Q: The target is an archaeal 60S ribosomal protein L22, or possibly one domain of it, and the binder is a nanobody. What is the site like?

Target sequence: MTIEVRELRDKADGETVKDLISFLEKRIDAEVKVAGREITIDEENAPSKAYLRVLIRKFLHQMELKEDFRVISSKENVFTIKERKGAREE

Starting nanobody: DVQLVESGGGLVQAGGSLRLSCAASGFSVGNFNLYWGRQAPGKGREWVSGIRGIGGTTAYASSVKGRFTISRDNAKNTLYLQMNNLKPEDTALYYCARRVPLRRRKDYWGQGTQVTVSS

This is the structural model for those sequences.
């Protein structure tokens, strides 16, 4: 399972990516690794794809980033955190 | 509404201690990256200490490391700064802040509480 975080890092910051890693580590038993612009979750003890989506959406909501980012299933076993395009910027 | 209200400042002699409090409302302190900053008269703002929401990892400016301790109480929704071995150069307006990780938005911060350290 892979999470692409390039847009999260670029449009928010690297600290937010670290927060996501910590959020996942506290809630899943699988090892969470970072490689460049991707978060990788070992398949041993990995959560289901559906549960991982719930966790990523919960993180975005908790950080008040849900209006700025969304989670898409970009490939089999890959999610991408994608910037939302808004009608206006405030 | 996000609000941060600092308290606990005052006048203290060098070598003394103070504990600052930051009462937060409109959000849970355990979910966000928070920090203390300070501003001495006629100077720019200086980052002092931070605590990460997730994981609770703390960090300190080199000038205060070993003397100051940041902590939080999630049940009281309050951030603290324990300041020990205070020095005259610690004299400043101290404020707490919530980091906003979006490049086009500013952090939230309070009005501050004055700390004055006499020699």

A: It spans helices, loops and a little strand. Acidic target residues, including Asp13, Glu15, Asp19, Glu64 and Asp68, accompany the hydrophobic Met63 and Leu65. Numbering is sequential along each chain, not by an antibody scheme. All structures and outcomes here are predictions of interface quality, untested by experiment.

Q: How does the nanobody fare with Asn31Lys/Arg98Thr?

A: This variant is disfavored by the calculation. In the starting design, our reference for now, Asn31 in CDR1 hydrogen-bonds to and rests against target Gln62, while Arg98 in CDR3 forms a salt bridge with target Glu64. The variant has no reliable pose, so losing those interactions is only a plausible explanation.

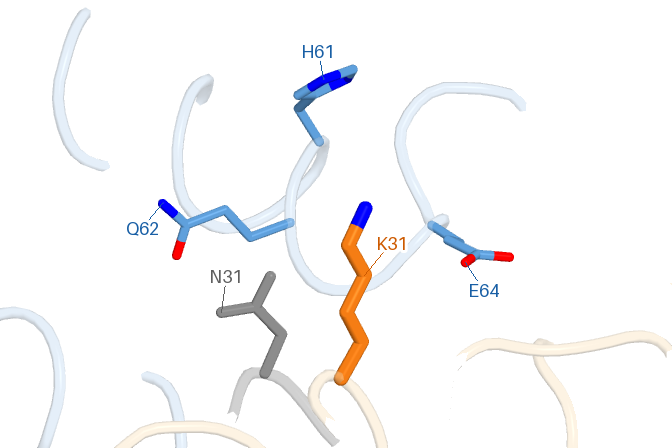
Asn31Lys is shown with the old side chain gray, the new one orange, and target His61, Gln62 and Glu64 blue. These views use one predicted model apiece and draw its polar contacts as dashes; some don't hold up in repeat predictions, and the text doesn't count them.

Q: What about Arg52Phe, in CDR2?

A: It is expected to hurt. Arg52 forms salt bridges with target Glu15 and Asp19, and also lies against Glu15 and hydrogen-bonds to its backbone. Phenylalanine offers neither charge nor a side-chain donor, which may matter in this design, though its placement is uncertain.

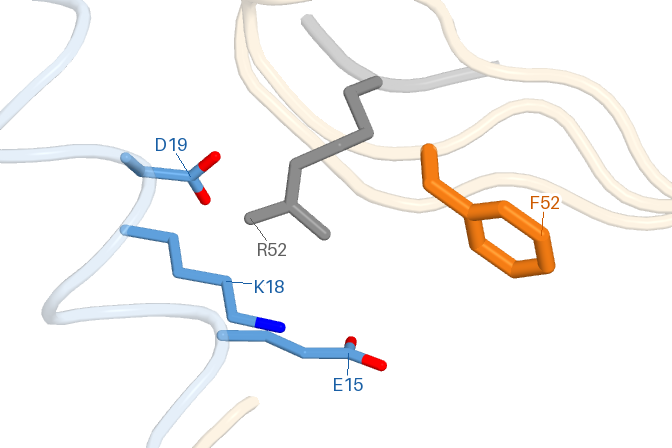
Arg52Phe appears beside target Glu15, Lys18 and Asp19.

Q: And Ile54Trp, in the same loop?

A: The calculation disfavors it. Ile54 nestles against target Asp19, Ser22, Phe23 and Phe59. Tryptophan is also hydrophobic but may be too bulky here; no dependable pose is available to confirm that.

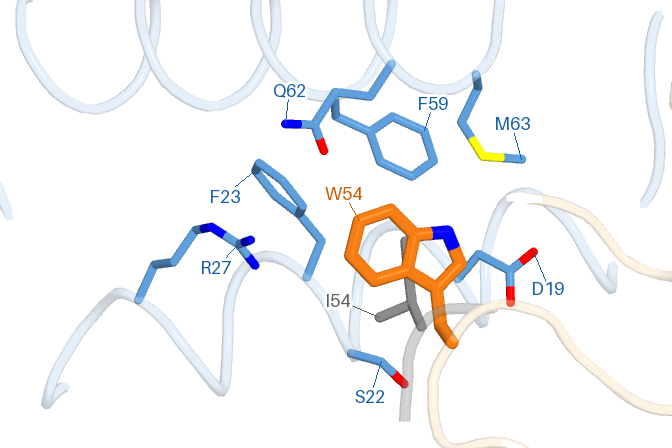
Ile54Trp is drawn with target Asp19, Ser22, Phe23 and Phe59.

Q: What does Arg98Leu/Arg99Tyr do?

A: The pair is expected to hurt. It removes the salt bridges from Arg98 to target Glu64 and from Arg99 to target Asp13, and the variant cannot be placed confidently. Neutral side chains probably complement this acidic surface less well, but neither swap can be blamed separately.

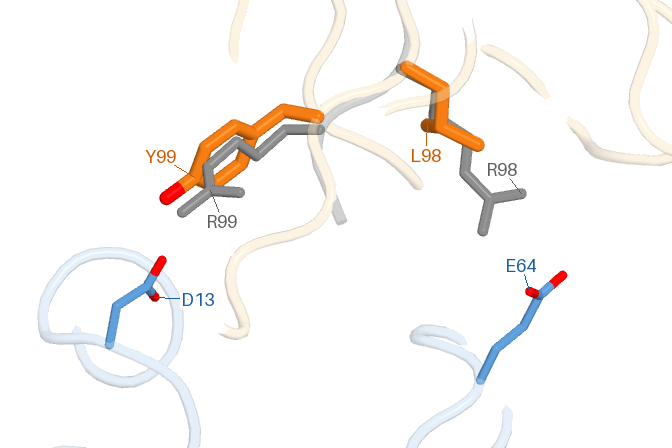
Arg98Leu/Arg99Tyr is overlaid on the earlier pose, near target Asp13 and Glu64.

Q: How does Phe32Val compare?

A: It is disfavored by the calculation. The ring of Phe32 in CDR1 lies against target Met63 and Glu64. Valine may be too short to cover that surface, although the variant's binding geometry is unresolved.

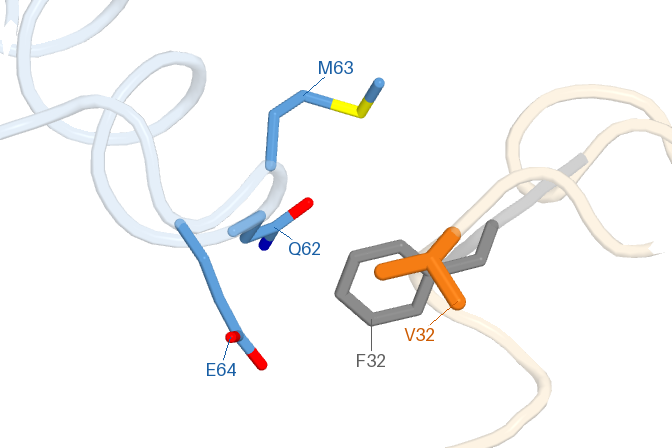
Phe32Val is shown with target Gln62, Met63 and Glu64.

Q: What happens with Pro101Asn/Leu102Val in CDR3?

A: This is expected to hurt. Pro101 only grazes target Lys11, Ala12, Asp13, Thr16 and Leu65, whereas Leu102 sits against target Leu65 and Asp68. Shortening the leucine could loosen that fit, but with paired swaps and no trustworthy pose, the cause stays open.

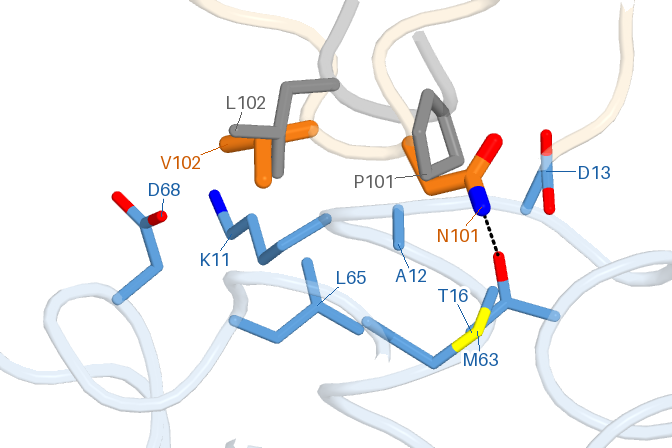
Pro101Asn/Leu102Val appears with target Asp13, Thr16, Leu65 and Asp68.

Q: And Asn31Leu/Arg52Tyr?

A: The calculation disfavors this variant and finds no convincing pose. Leucine cannot make Asn31's hydrogen bond to target Gln62, and tyrosine cannot make Arg52's salt bridges to target Glu15 and Asp19. Either loss might contribute.

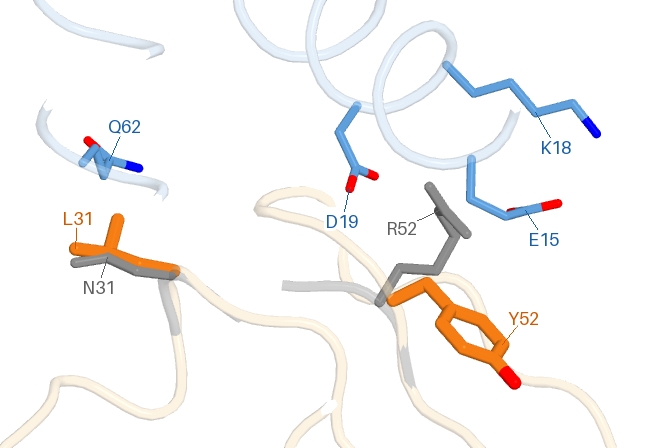
Asn31Leu/Arg52Tyr is laid onto the earlier pose beside target Glu15, Asp19 and Gln62.

Q: What about Arg52Phe/Arg104Ser?

A: It is expected to hurt. Arg104 in CDR3 has no lasting contact with the target, and the variant has no clear pose. Arg52Phe is already disfavored alone, so this says little about the serine.

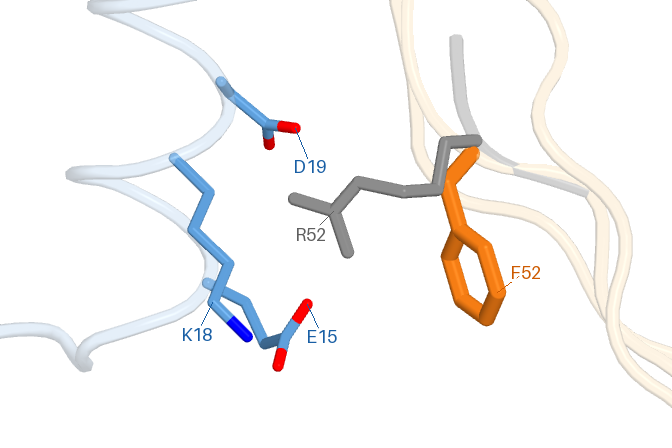
Arg52Phe is superimposed on the earlier pose near target Glu15, Lys18 and Asp19.

Q: How does Phe32Val/Gly55Tyr do?

A: It is disfavored by the calculation. The ring that meets target Met63 and Glu64 is gone, and a large side chain replaces Gly55 in CDR2, which just brushes target Lys26. The pose is uncertain, and tyrosine evidently does not rescue the valine swap.

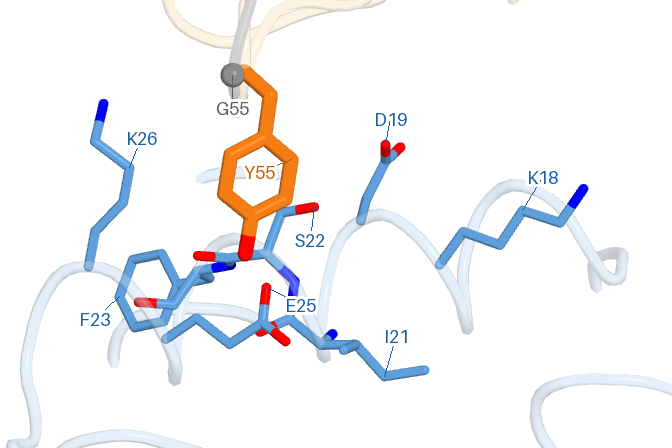
Gly55Tyr is overlaid on the earlier pose near target Ser22, Glu25 and Lys26.

Q: What does Asn33Ser/Pro101Arg do?

A: It is favored by the calculation and becomes the reference. Where proline made only glancing contact, Arg101 forms a salt bridge with target Asp19, hydrogen-bonds to Thr16 and lies along Met63 and Leu65. Arginine seems suited to this spot, with a charged tip for the acid and a long stem for the hydrophobic residues.

In CDR1, Ser33 gives up Asn33's hydrogen bond to target Asp19 and holds no stable contact. Binder Asn31 trades its hydrogen bond to target Gln62 for packing against Met63, and binder Arg52 loses its bond to the target's Glu15 backbone. The gains apparently outweigh these losses, though this variant cannot divide the credit between its swaps.

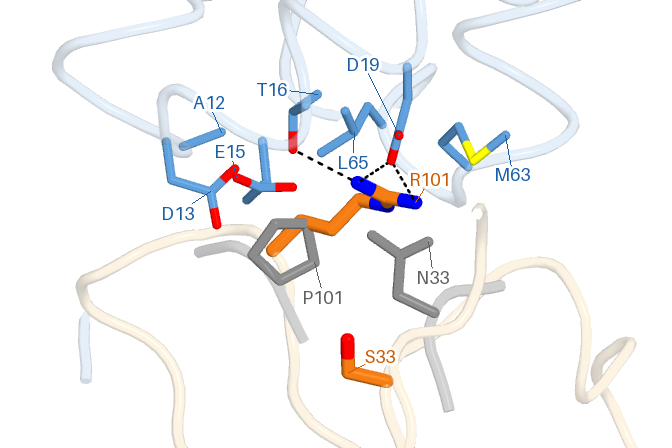
Asn33Ser/Pro101Arg is shown with target Thr16, Asp19, Met63 and Leu65.

Q: From that reference, what about Phe32Tyr?

A: It is expected to hurt. Tyr32 keeps the packing against target Met63 and Glu64 and adds a hydrogen bond to Glu64. Binder Arg101 gains a backbone hydrogen bond with target Asp13, and binder Arg103 settles against target Ala12. These added contacts do not explain the result.

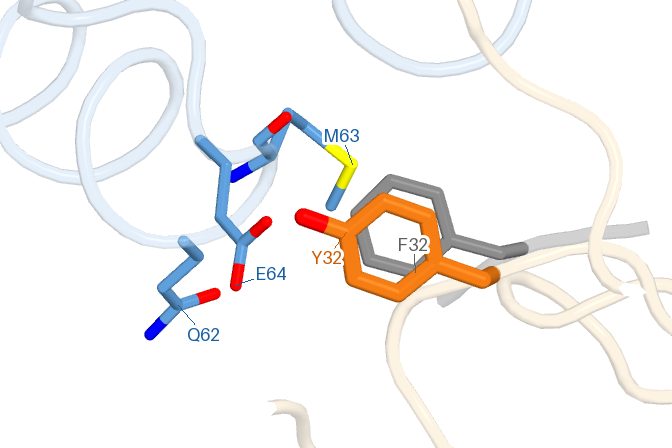
Phe32Tyr appears beside target Gln62, Met63 and Glu64.

Q: And Phe32Tyr/Lys106Tyr?

A: The calculation strongly disfavors it. Lys106 in CDR3 has no persistent target contact, yet this variant loses the defined pose that Phe32Tyr alone retains. The added swap might affect loop shape or overall charge.

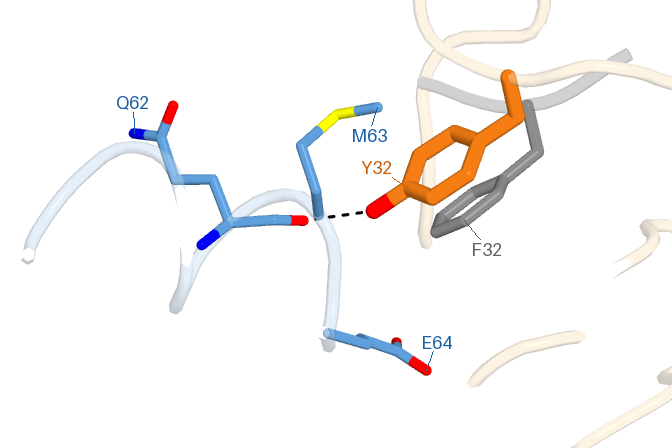
Phe32Tyr is drawn with target Gln62, Met63 and Glu64.

Q: How does Ile54Pro/Arg101Pro fare?

A: It is expected to hurt badly. In the reference, Ile54 rests against target Asp19 and Met63, both of which Arg101 also engages. Prolines remove the arginine's reach and charge and constrain both loops, which may be why no reliable pose emerges.

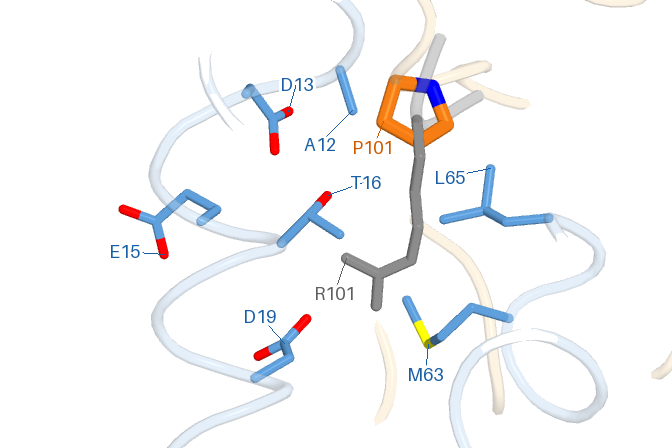
Arg101Pro is shown near target Thr16, Asp19, Met63 and Leu65.

Q: What about Ser28Thr/Arg101Pro?

A: This variant is disfavored by the calculation. Position 28 in CDR1 has no sustained contact with either side chain. Pro101 merely skims target Lys11, Ala12, Asp13 and Thr16, and binder Arg103 loses hydrogen bonds to the target backbone at Lys11 and Ala12. Binder Asn31 shifts from target Met63 back to Gln62, and binder Leu102 meets target Ala12, apparently without making up the difference.

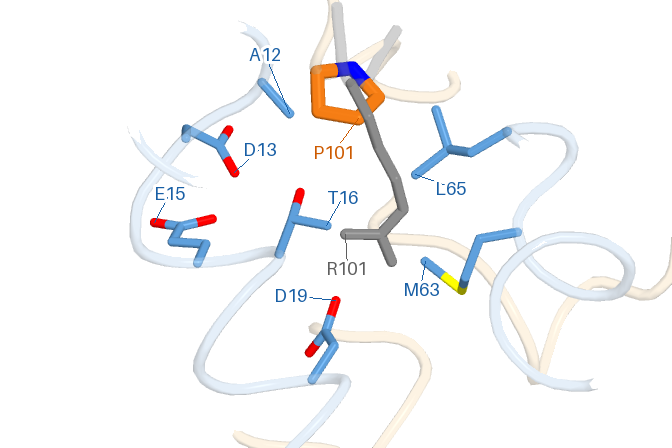
Arg101Pro appears with target Ala12, Asp13, Thr16 and Asp19.

Q: What happens with Arg105Gly in CDR3?

A: It is expected to help, and it joins Asn33Ser/Pro101Arg in the reference. Arg105's salt bridge to target Asp68 disappears, and glycine makes no regular contact. Elsewhere, binder Ile54 gains a backbone hydrogen bond to target Asp19, Arg101 bonds backbone to backbone with target Asp13, and Arg103 leans on target Ala12. Glycine's flexibility may let the loop seat better.

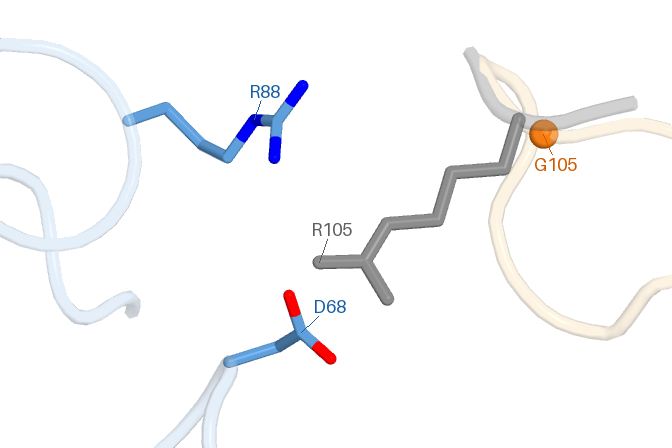
Arg105Gly is drawn with target Asp68 and Arg88.

Q: And Ile54Thr?

A: The calculation disfavors it heavily. Thr54 still touches and hydrogen-bonds to target Asp19, but loses the contact with target Met63. Binder Ser33 gains a hydrogen bond to target Glu15, while Arg101 loses its backbone bond with target Asp13 and Arg103 its packing against target Lys11 and Ala12. Isoleucine's hydrophobic shape may help position the whole interface.

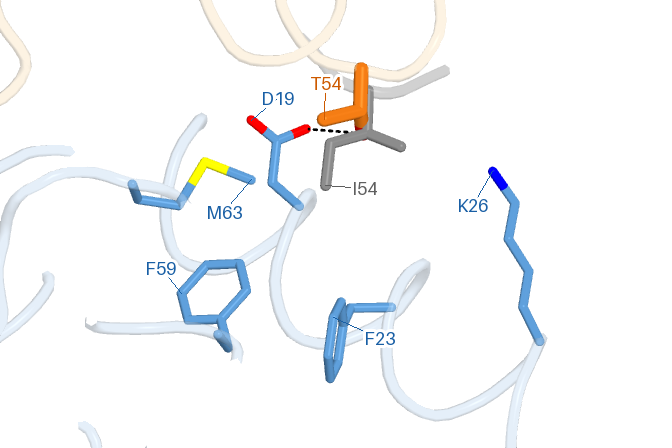
Ile54Thr is shown with target Asp19, Phe23, Phe59 and Met63.

Q: What does Arg101Pro do alone?

A: It is expected to hurt greatly. Proline cannot reproduce the arginine's interactions with target Asp13, Thr16, Asp19, Met63 and Leu65, and the variant has no credible pose. This single swap isolates Arg101 as a major contributor to the reference's predicted binding.

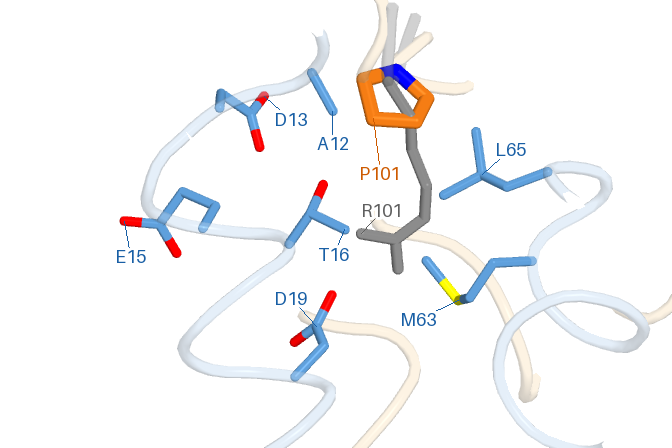
Arg101Pro appears beside target Asp13, Thr16, Asp19, Met63 and Leu65.

Q: How does Arg52Tyr/Val100Asn compare?

A: It is strongly favored by the calculation and becomes the reference. Tyr52 keeps the packing against target Glu15 but gives up that salt bridge, while position 100 in CDR3 only brushes target Asp13 before and after. Binder Arg101 gains a salt bridge to that aspartate, and binder Arg103 now rests against it, so the benefit may be indirect. Neither swap is isolated.

Tyr52 also appears in the disfavored Asn31Leu/Arg52Tyr, but both partner and background differ. Here Arg52 had already lost its salt bridge to target Asp19, perhaps making it easier to replace.

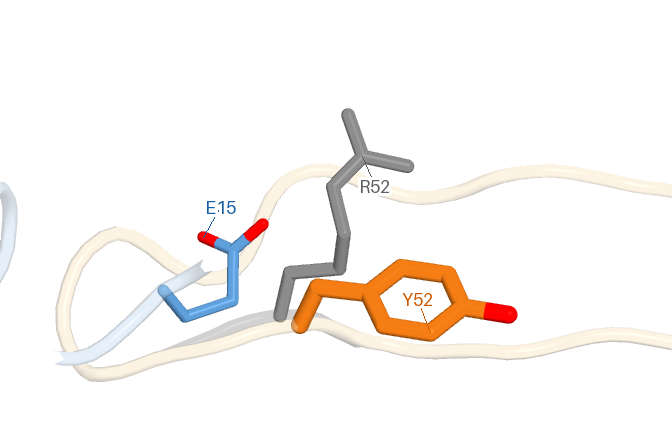
Arg52Tyr is shown beside target Glu15.

Q: What about Arg98Tyr?

A: It is expected to hurt severely. Arg98's salt bridge with target Glu64 gives way to a faint touch from tyrosine. Positive charge probably matters here, consistent with the disfavored variants carrying threonine or leucine at this position.

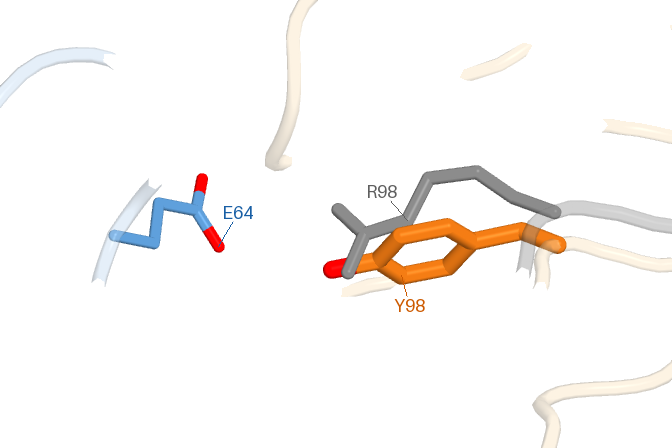
Arg98Tyr is drawn beside target Glu64.

Q: Which design is best overall?

A: The one carrying Asn33Ser/Arg52Tyr/Val100Asn/Pro101Arg/Arg105Gly. The calculation strongly favors it over the start and predicts its interface with confidence.

Final nanobody: DVQLVESGGGLVQAGGSLRLSCAASGFSVGNFSLYWGRQAPGKGREWVSGIYGIGGTTAYASSVKGRFTISRDNAKNTLYLQMNNLKPEDTALYYCARRNRLRRGKDYWGQGTQVTVSS

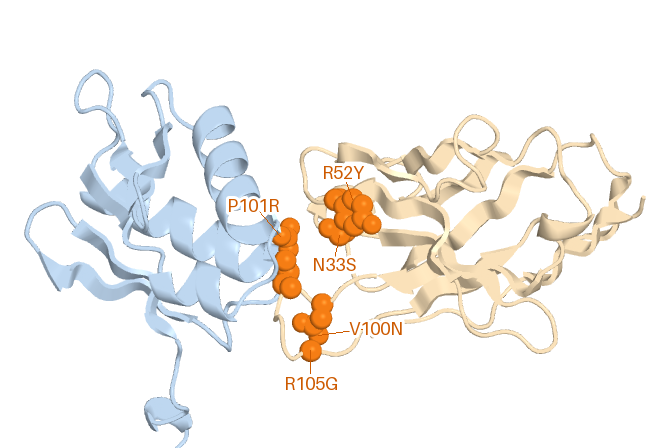
The whole final complex has the target pale blue, the binder pale orange, and side chains that differ from the start as orange spheres.

Q: So what does this target want from a binder?

A: The predictions favor well-placed positive charge alongside hydrophobic packing. Binder Arg98 pairs with target Glu64, and binder Arg101 reaches target Asp13, Thr16 and Asp19 while covering Met63 and Leu65. They also favor Phe32 and Ile54 against target Met63. In supporting roles, binder Tyr52 meets target Glu15, Leu102 meets target Leu65 and Asp68, and Arg103 hydrogen-bonds along the target backbone from Arg9 to Ala12, though none of these roles is tested separately.

The swaps to avoid, by these predictions, are neutral replacements for Arg98, proline at 101, valine or tyrosine at 32, and bulkier or polar side chains at 54. Not every salt bridge is worth keeping: the favored design gives up those at binder positions 52 and 105, while its CDR3 engages the target loop around Asp13 more closely.